Side-chain substitutions in a nanobody against a bacterial SLH domain-containing protein

A site built largely from strands and loops poses a double chemical problem. Its exposed hydrophobic side chains need covering, while its backbone groups and charged residues need polar partners wherever water is displaced. The target here, a bacterial SLH domain-containing protein (possibly a single domain of it), presented such a surface to a 126-residue nanobody. All structures and binding effects were computed, and none was measured.

Target sequence: MNEERDRFLTEYMGWCWHDYDPDKPLNTYSLEAYVCKKCKGFILGNNDFSVEEDFGKLFVWAEEQDYLTELVRGFEGKDFTDSAQGSLYRNEFADALYEFLKSRNT

Starting nanobody sequence: EVQLVESGGGLVQPGGSLRLSCAASGRTFNIWIMAWYRQAPGKGRELVAGISNDPKTKYADSVKGRFTISRDNAKNTLYLQMNSLRPEDTAVYYCVALQIDESVEEGTEDGATEYWGQGTLVTVSS

This is the structural model for those sequences.
Amino acid sequence: MNEERDRFLTEYMGWCWHDYDPDKPLNTYSLEAYVCKKCKGFILGNNDFSVEEDFGKLFVWAEEQDYLTELVRGFEGKDFTDSAQGSLYRNEFADALYEFLKSRNT
Amino acid sequence: EVQLVESGGGLVQPGGSLRLSCAASGRTFNIWIMAWYRQAPGKGRELVAGISNDPKTKYADSVKGRFTISRDNAKNTLYLQMNSLRPEDTAVYYCVALQIDESVEEGTEDGATEYWGQGTLVTVSS
């Protein structure tokens, strides 16, 4: 969904934003696994920080950065795993982090 | 030359939980992706969840929020925690691993070998 944001955040954390052919999966059983043309790794796709599993990596990383303590605390009490509101909160956090980091690098 | 052995299946009531394990043995180097597939009676095999080394996980929509895939690379063991089980989760669950042959250049699809376990039966019934 928000590819620009998620690419920036992925690369800022030091991870590969994968370059792969979505029409060439590695197996015949619907597992969407691919080879990245850049890192040559076998991968499942790129991060989507609105999704709980990918978001967890982003949030753990952010908690480890001292300069992000105030931003992280701004989301205290928001349940990122809530069935109704979790995706909204995950997007709000990712958006806020993106804007914060982007403004520091400009 | 990789052998995958699943365990942890059984009979459970709806709403219950099970934890599946898959032990990989043999020449287990360069296993970059592991996954769980399932096959219900009279149906084809379908992806349940996958995990890669970069790291990333993926889940079928029908299991999101209820199932959790994880992997212990030191033990070469894949896990599936299944919570809030439903009768439609009844199936044989298979462990799958994709191993990369580093002798193949360019990282093509031909450089991966796919291994399957024997399956473990999960029955969710009252």
């Amino acid at each position: 969904m928000n590819e620009e944001r998620d690419r920036f955040l992925t690369e800022y954390m030091g991870w590969c934003w994968h370059d792969y052919d979505p029409d060439k999966p590695l197996n015949t059983y619907s597992l969407e696994a691919y080879v990245c043309k850049k890192c040559k790794g076998f991968i499942l796709g790129n991060n989507d920080f609105s999704v709980e599993e990918d978001f967890g990596k982003l949030f753990v990383w952010a908690e480890e950065q001292d300069y992000l303590t105030e931003l992280v605390r701004g989301f205290e009490g928001k349940d990122f795993t809530d069935s109704a509101q979790g995706s909204l909160y995950r997007n709000e956090f990712a958006d806020a982090l993106y804007e914060f980091l982007k403004s520091r690098n400009t | 030359e990789v052998q995958l052995v699943e365990s942890g299946g059984g009979l459970v009531q709806p709403g219950g939980s099970l934890r599946l394990s898959c032990a990989a043995s043999g020449r287990t180097f360069n296993i970059w992706i592991m996954a769980w597939y399932r096959q219900a009676p009279g149906k084809g095999r379908e992806l349940v969840a996958g995990i890669s080394n970069d790291p990333k996980t993926k889940y079928a929509d029908s299991v999101k929020g209820r199932f959790t895939i994880s992997r212990d690379n030191a033990k070469n063991t894949l896990y599936l925690q299944m919570n809030s089980l439903r009768p439609e989760d009844t199936a044989v669950y298979y462990c799958v691993a994709l191993q990369i042959d580093e002798s193949v250049e360019e990282g093509t699809e031909d450089g991966a070998t796919e291994y399957w376990g024997q399956g473990t039966l999960v029955t969710v019934s009252s």

Residues are numbered sequentially along each chain, without an antibody numbering scheme. In the starting model, CDR1 lay against the target's F42 strand, CDR2 covered target L44, framework residues met target Y29 and L31, and CDR3 reached target L26 and F42. Every substitution was made in the nanobody, and each step was compared with the incumbent, the best design up to that point.

Step 1, E109D, was predicted to be harmless. This CDR3 residue rested against target L26 as either glutamate or aspartate, so shortening it preserved both its charge and its partner. With nothing gained, the starting design remained the incumbent.

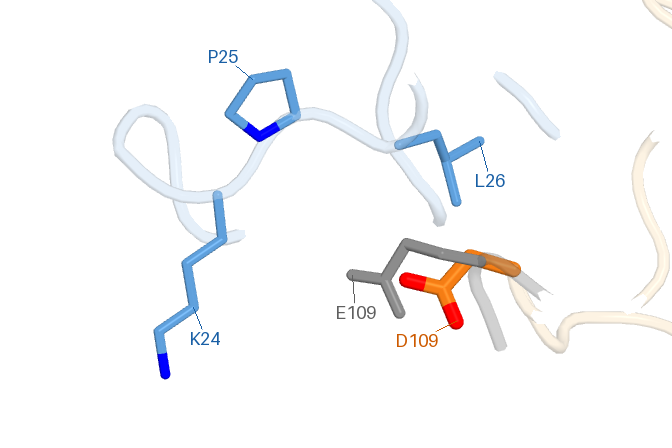
E109D is shown with the old side chain in gray, the new one in orange and target K24, P25 and L26 in blue. Each close-up shows one of several predicted models, with close polar atoms joined by dashes; the text goes by what most predictions agree on, which may be fewer bonds.

Step 2 combined S52I with T108Y and ranked far worse. In CDR2, the small S52 had sat against target L44, while T108 in CDR3 had only grazed target V35 and F42. The variant could not be placed reliably on the target. Crowding by a larger side chain was a plausible cause, but neither substitution could be blamed individually, and both were dropped.

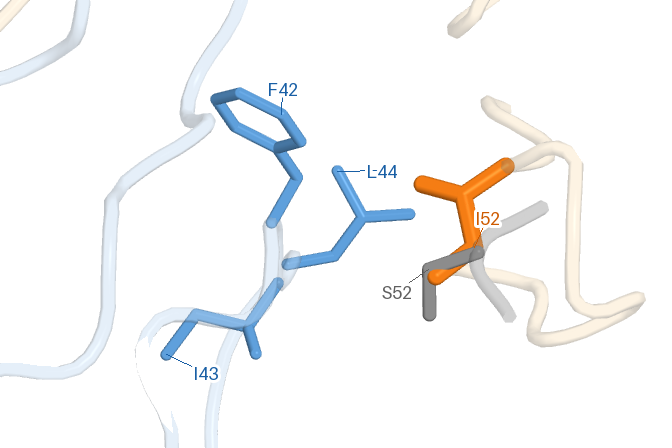
S52I is shown with target F42, I43 and L44.

In step 3, T57K and E109W together decreased predicted affinity. The new CDR2 lysine leaned on target E53, which threonine had hardly reached, and the tryptophan touched target T28 as well as L26. Elsewhere, binder I33 lost target A33 and binder R45 lost target Y29. The local gains may have come at the expense of the overall fit, and the incumbent stood.

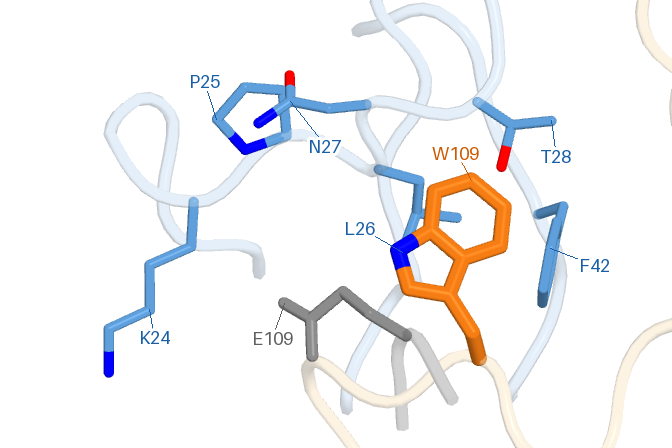
E109W is shown with the target's K24 to T28 stretch and F42.

Step 4, I100Y with E109Y, ranked about level with the incumbent. Each tyrosine inherited its predecessor's partner, target F42 for position 100 and target L26 for position 109. The two aromatic rings brought no net advantage, and the pair was not retained.

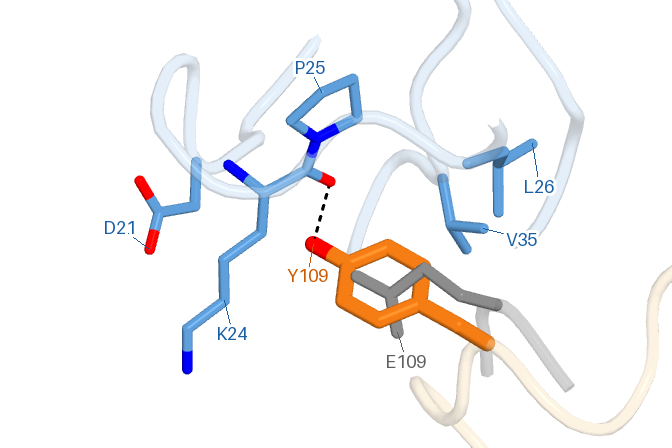
E109Y is shown with target D21, K24, P25, L26 and V35.

Step 5 paired I100Y with G107P and was predicted to be helpful. Y100 again lay on target F42. Where glycine had merely brushed target V35, proline fitted against V35, K40 and F42. Binder E106 also gained a salt bridge to target K40 and binder L98 reached target T28, although binder I33 lost target A33. Proline adds nonpolar surface and restricts the backbone, which may have settled CDR3 against these strands. Neither substitution was tested alone, so the credit belonged to the pair, and both entered the incumbent.

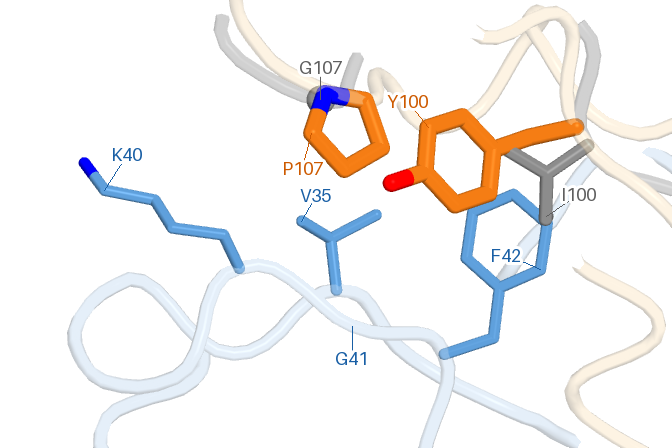
G107P and I100Y are shown with target V35, K40, G41 and F42.

Step 6, Y100W with P107L, left predicted affinity essentially unchanged. Tryptophan still covered target F42, and leucine met the same residues as proline. Binder E106 lost its contact and salt bridge with target K40, suggesting that this link was either dispensable or offset by the larger hydrophobic groups. The incumbent kept Y100 and P107.

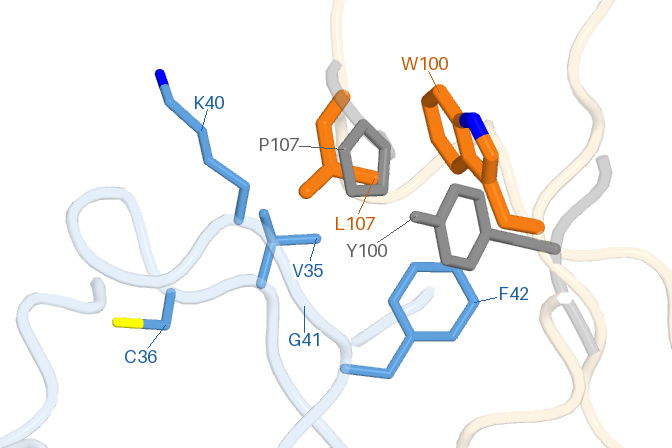
P107L and Y100W are shown with target V35, C36, K40, G41 and F42.

Step 7 introduced I33W and E114K, and the variant was expected to be a much weaker binder. In CDR1, I33 had nestled among target F42, I43 and L44. In CDR3, E114 had touched target T28 and Y29 and hydrogen-bonded to the Y29 backbone. No trustworthy binding geometry emerged afterward. Excess bulk at 33, charge reversal at 114 or both could have been responsible, and the pair was discarded.

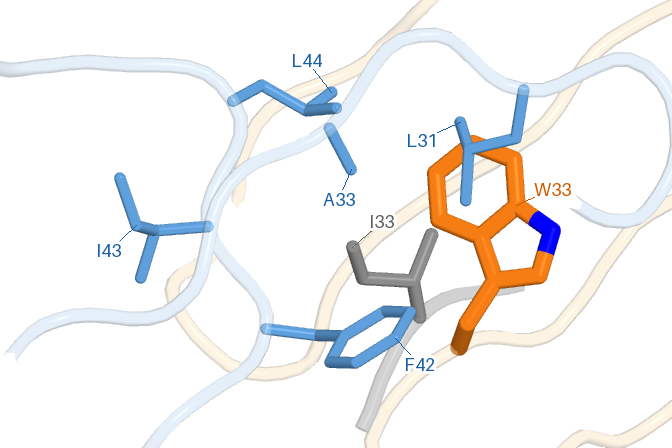
I33W is shown with target L31, A33, F42, I43 and L44.

Step 8, A35K with Y59F, was inferior by the score. Locally little changed: position 35 still skimmed target L31, and the ring at 59 still lay on target E53. However, binder Y37 lost its hydrogen bond to the target L31 backbone, binder R45 left target Y29, and binder E109 lost a backbone hydrogen bond with target N27. A new contact between binder K56 and target N46 did not compensate. A long, charged lysine may have disturbed the neighboring framework contacts, though the missing tyrosine hydroxyl could also have mattered. Neither substitution was kept.

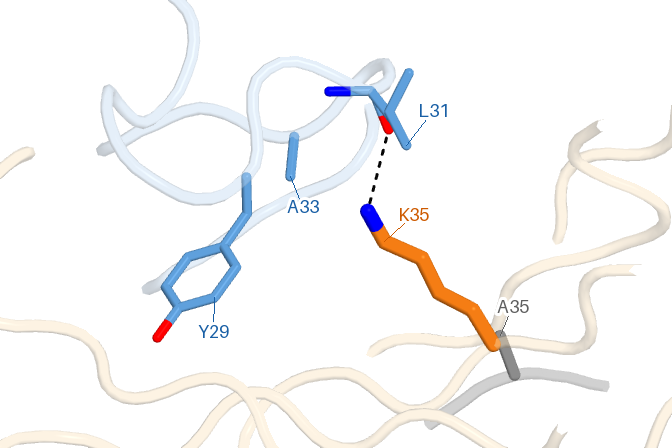
A35K is shown with target Y29, L31 and A33.

In step 9, W32Q alone increased predicted affinity. The CDR1 tryptophan had lain across target G41 and F42. Glutamine stayed against F42 and added a hydrogen bond to its backbone, while binder K56 gained target N46 and binder P107 lost target F42. An exposed strand can offer unpaired backbone groups, and a flexible amide probably suited these better than a bulky indole did. Q32 was carried forward.

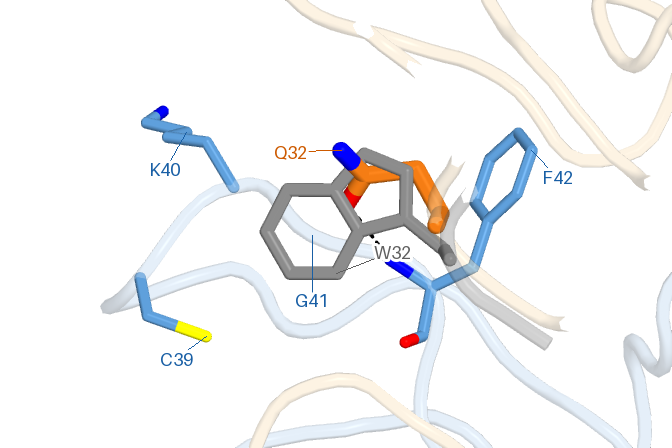
W32Q is shown with target C39, K40, G41 and F42.

Step 10, D54T with T108N, was predicted to be harmful. Binder D54 had hydrogen-bonded to target H18, whereas threonine simply rested against target H18 and I43. Position 108 remained at the fringe of the interface. Elsewhere, binder E114 gained contact with target Y29 and binder E109 lost target P25. The missing histidine bond was the most evident explanation, although the paired change left it unproven. The incumbent was unchanged.

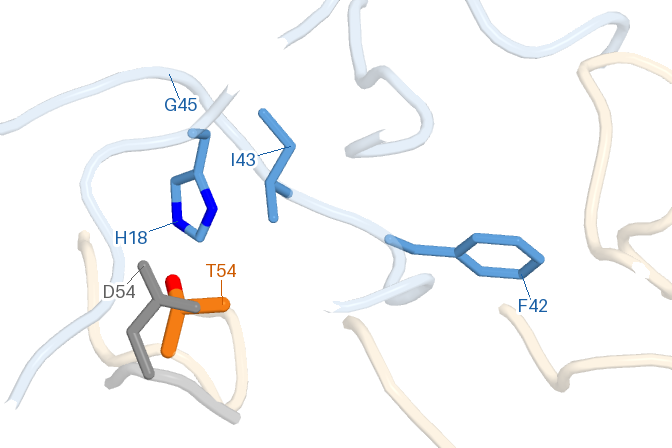
D54T is shown with target H18, F42, I43 and G45.

Step 11 combined T108S with E109D and ranked worse. Serine gave up threonine's faint contact with target F42. In this incumbent, E109 reached target K24, P25 and V35, but the shorter aspartate lay against L26 instead. Reduced reach may have mattered, though the serine's share could not be separated, and both substitutions were set aside.

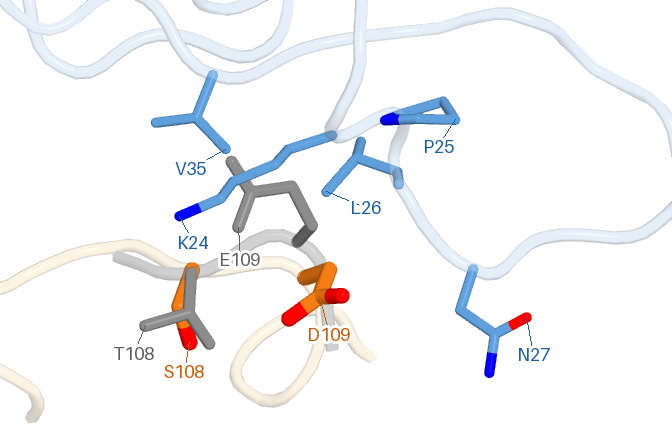
E109D and T108S are shown with target K24, P25, L26, N27 and V35.

Step 12, G111S, was superior by the score. Glycine had made no lasting contact with the target, serine only grazed target F42, and binder E109 lost target P25. These contacts did not explain the gain. One possibility was that replacing glycine reduced the flexibility of CDR3 and favored its bound shape. S111 joined the incumbent.

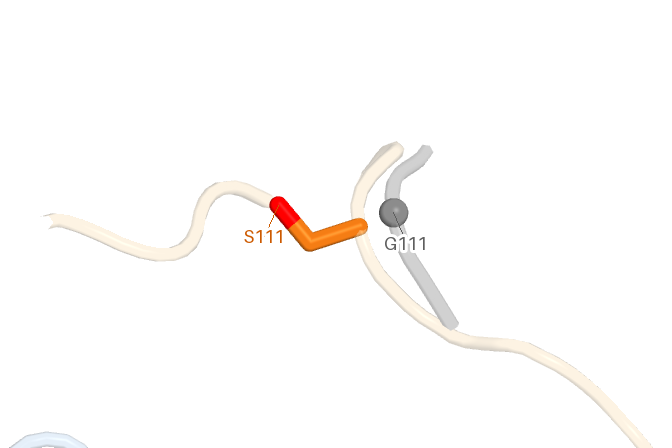
G111S is shown with no target residue near enough to be drawn.

In step 13, P107Y decreased predicted affinity. Tyrosine kept proline's contacts with target V35 and K40, but two polar links to that lysine disappeared: the hydrogen bond from binder Y100 to its backbone and the salt bridge from binder E106. Leucine had been tolerated alongside Y100W despite losing the same salt bridge, so the aromatic ring's bulk or the lost hydrogen bond seemed the likelier cause. P107 stayed.

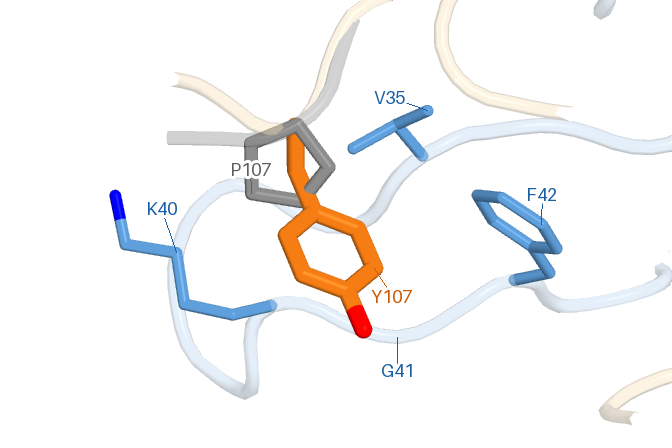
P107Y is shown with target V35, K40, G41 and F42.

Step 14, Q32I, ranked far worse. Isoleucine still touched target F42, but its side chain could not hydrogen-bond to the backbone. CDR3 suffered too, as L98 lost target F42, Y100 lost its bond to target K40 and P107 lost target V35. New contacts from binder I33 to target I43 and binder E109 to target L26 did not make up the difference. Together with step 9, this suggested that nonpolar contact at position 32 was a poor replacement for the amide's hydrogen bond. Q32 was retained.

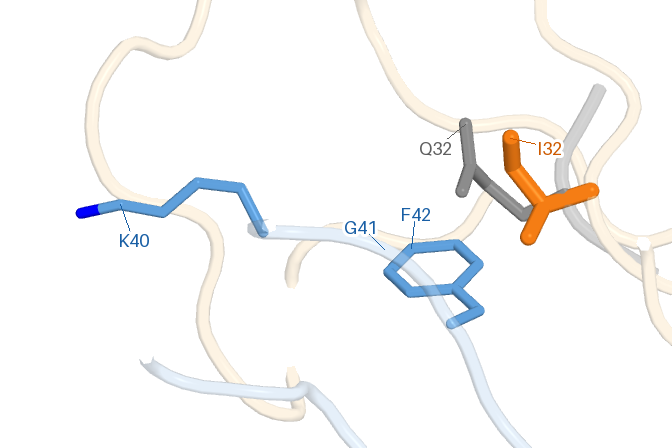
Q32I is shown with target K40, G41 and F42.

Step 15, D110F, was predicted to be harmless. Phenylalanine lay against target N27, which aspartate had scarcely reached. A nonpolar ring probably had little to gain from a polar loop residue, and the incumbent kept D110.

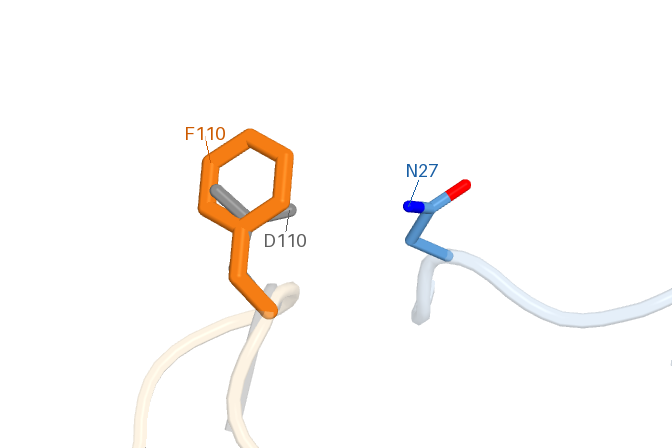
D110F is shown with target N27.

Step 16, K58W, gave a variant expected to be a weaker binder. The CDR2 lysine had both lain along target L44 and hydrogen-bonded to its backbone, while tryptophan contacted target L31 instead. Lysine's hydrocarbon stem and polar tip apparently served two purposes that the rigid ring could not. K58 stayed.

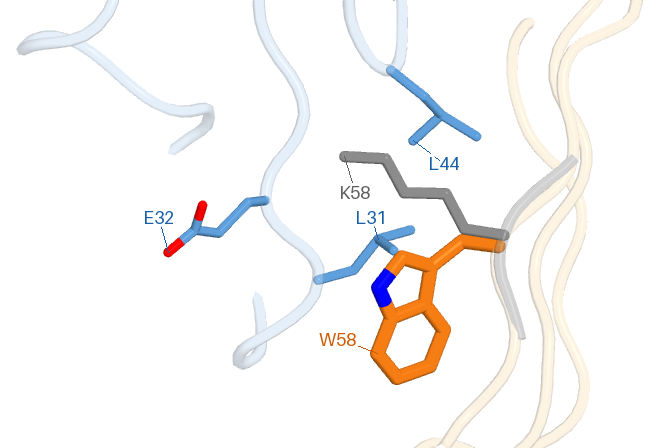
K58W is shown with target L31, E32 and L44.

In step 17, E109D alone ranked worse and was not kept. The backbone-to-backbone hydrogen bond with target N27 survived, but the residue exchanged target K24 for L26. The same substitution had been neutral in step 1, when both acids rested on L26. The intervening changes had probably repositioned CDR3 so that glutamate's extra length became useful, an example of how a substitution's effect can depend on its background.

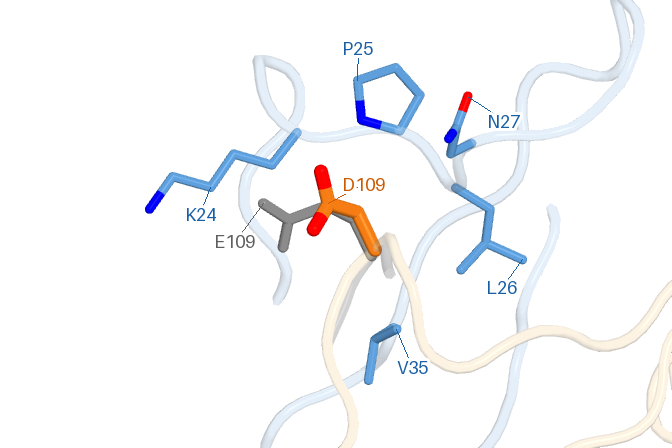
E109D is shown with target K24, P25, L26, N27 and V35.

The best design overall was the incumbent from step 12, which carried W32Q, I100Y, G107P and G111S. It ranked far better than the start, and its interface was predicted with confidence.

Final nanobody sequence: EVQLVESGGGLVQPGGSLRLSCAASGRTFNIQIMAWYRQAPGKGRELVAGISNDPKTKYADSVKGRFTISRDNAKNTLYLQMNSLRPEDTAVYYCVALQYDESVEEPTEDSATEYWGQGTLVTVSS

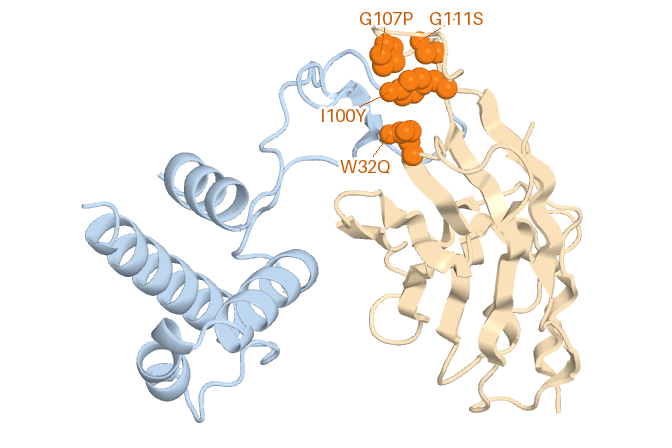
The whole final complex is shown with the target in pale blue, the binder in pale orange and the side chains that differ from the start as orange spheres.

The predictions favored a binder that covered the target's hydrophobic residues while bonding to the backbone beside them. Around target F42, this meant nonpolar contact from binder I33, L98, Y100 and A112, with an amide at 32 to reach the strand backbone. Around target L44, it meant a small residue at 52 and lysines at 56 and 58, with binder D54 bonding to target H18 nearby. Binder Y37, R45, L47 and E114 held the target's Y29 to L31 loop, although these positions were never varied alone. In CDR3, the favored combination was tyrosine at 100 and proline at 107 beside target K40, the longer acid at 109, and serine in place of glycine at 111.

The predictions argued most directly against isoleucine at 32, tryptophan at 58, tyrosine at 107 and, in the final background, aspartate at 109. Paired substitutions also cast doubt on added bulk at 33, 35 and 52, and on removing the acids at 54 and 114. Extra aromatic surface at 109 or 110 brought no predicted benefit, and variants that gave up a hydrogen bond to the target's backbone ranked worse.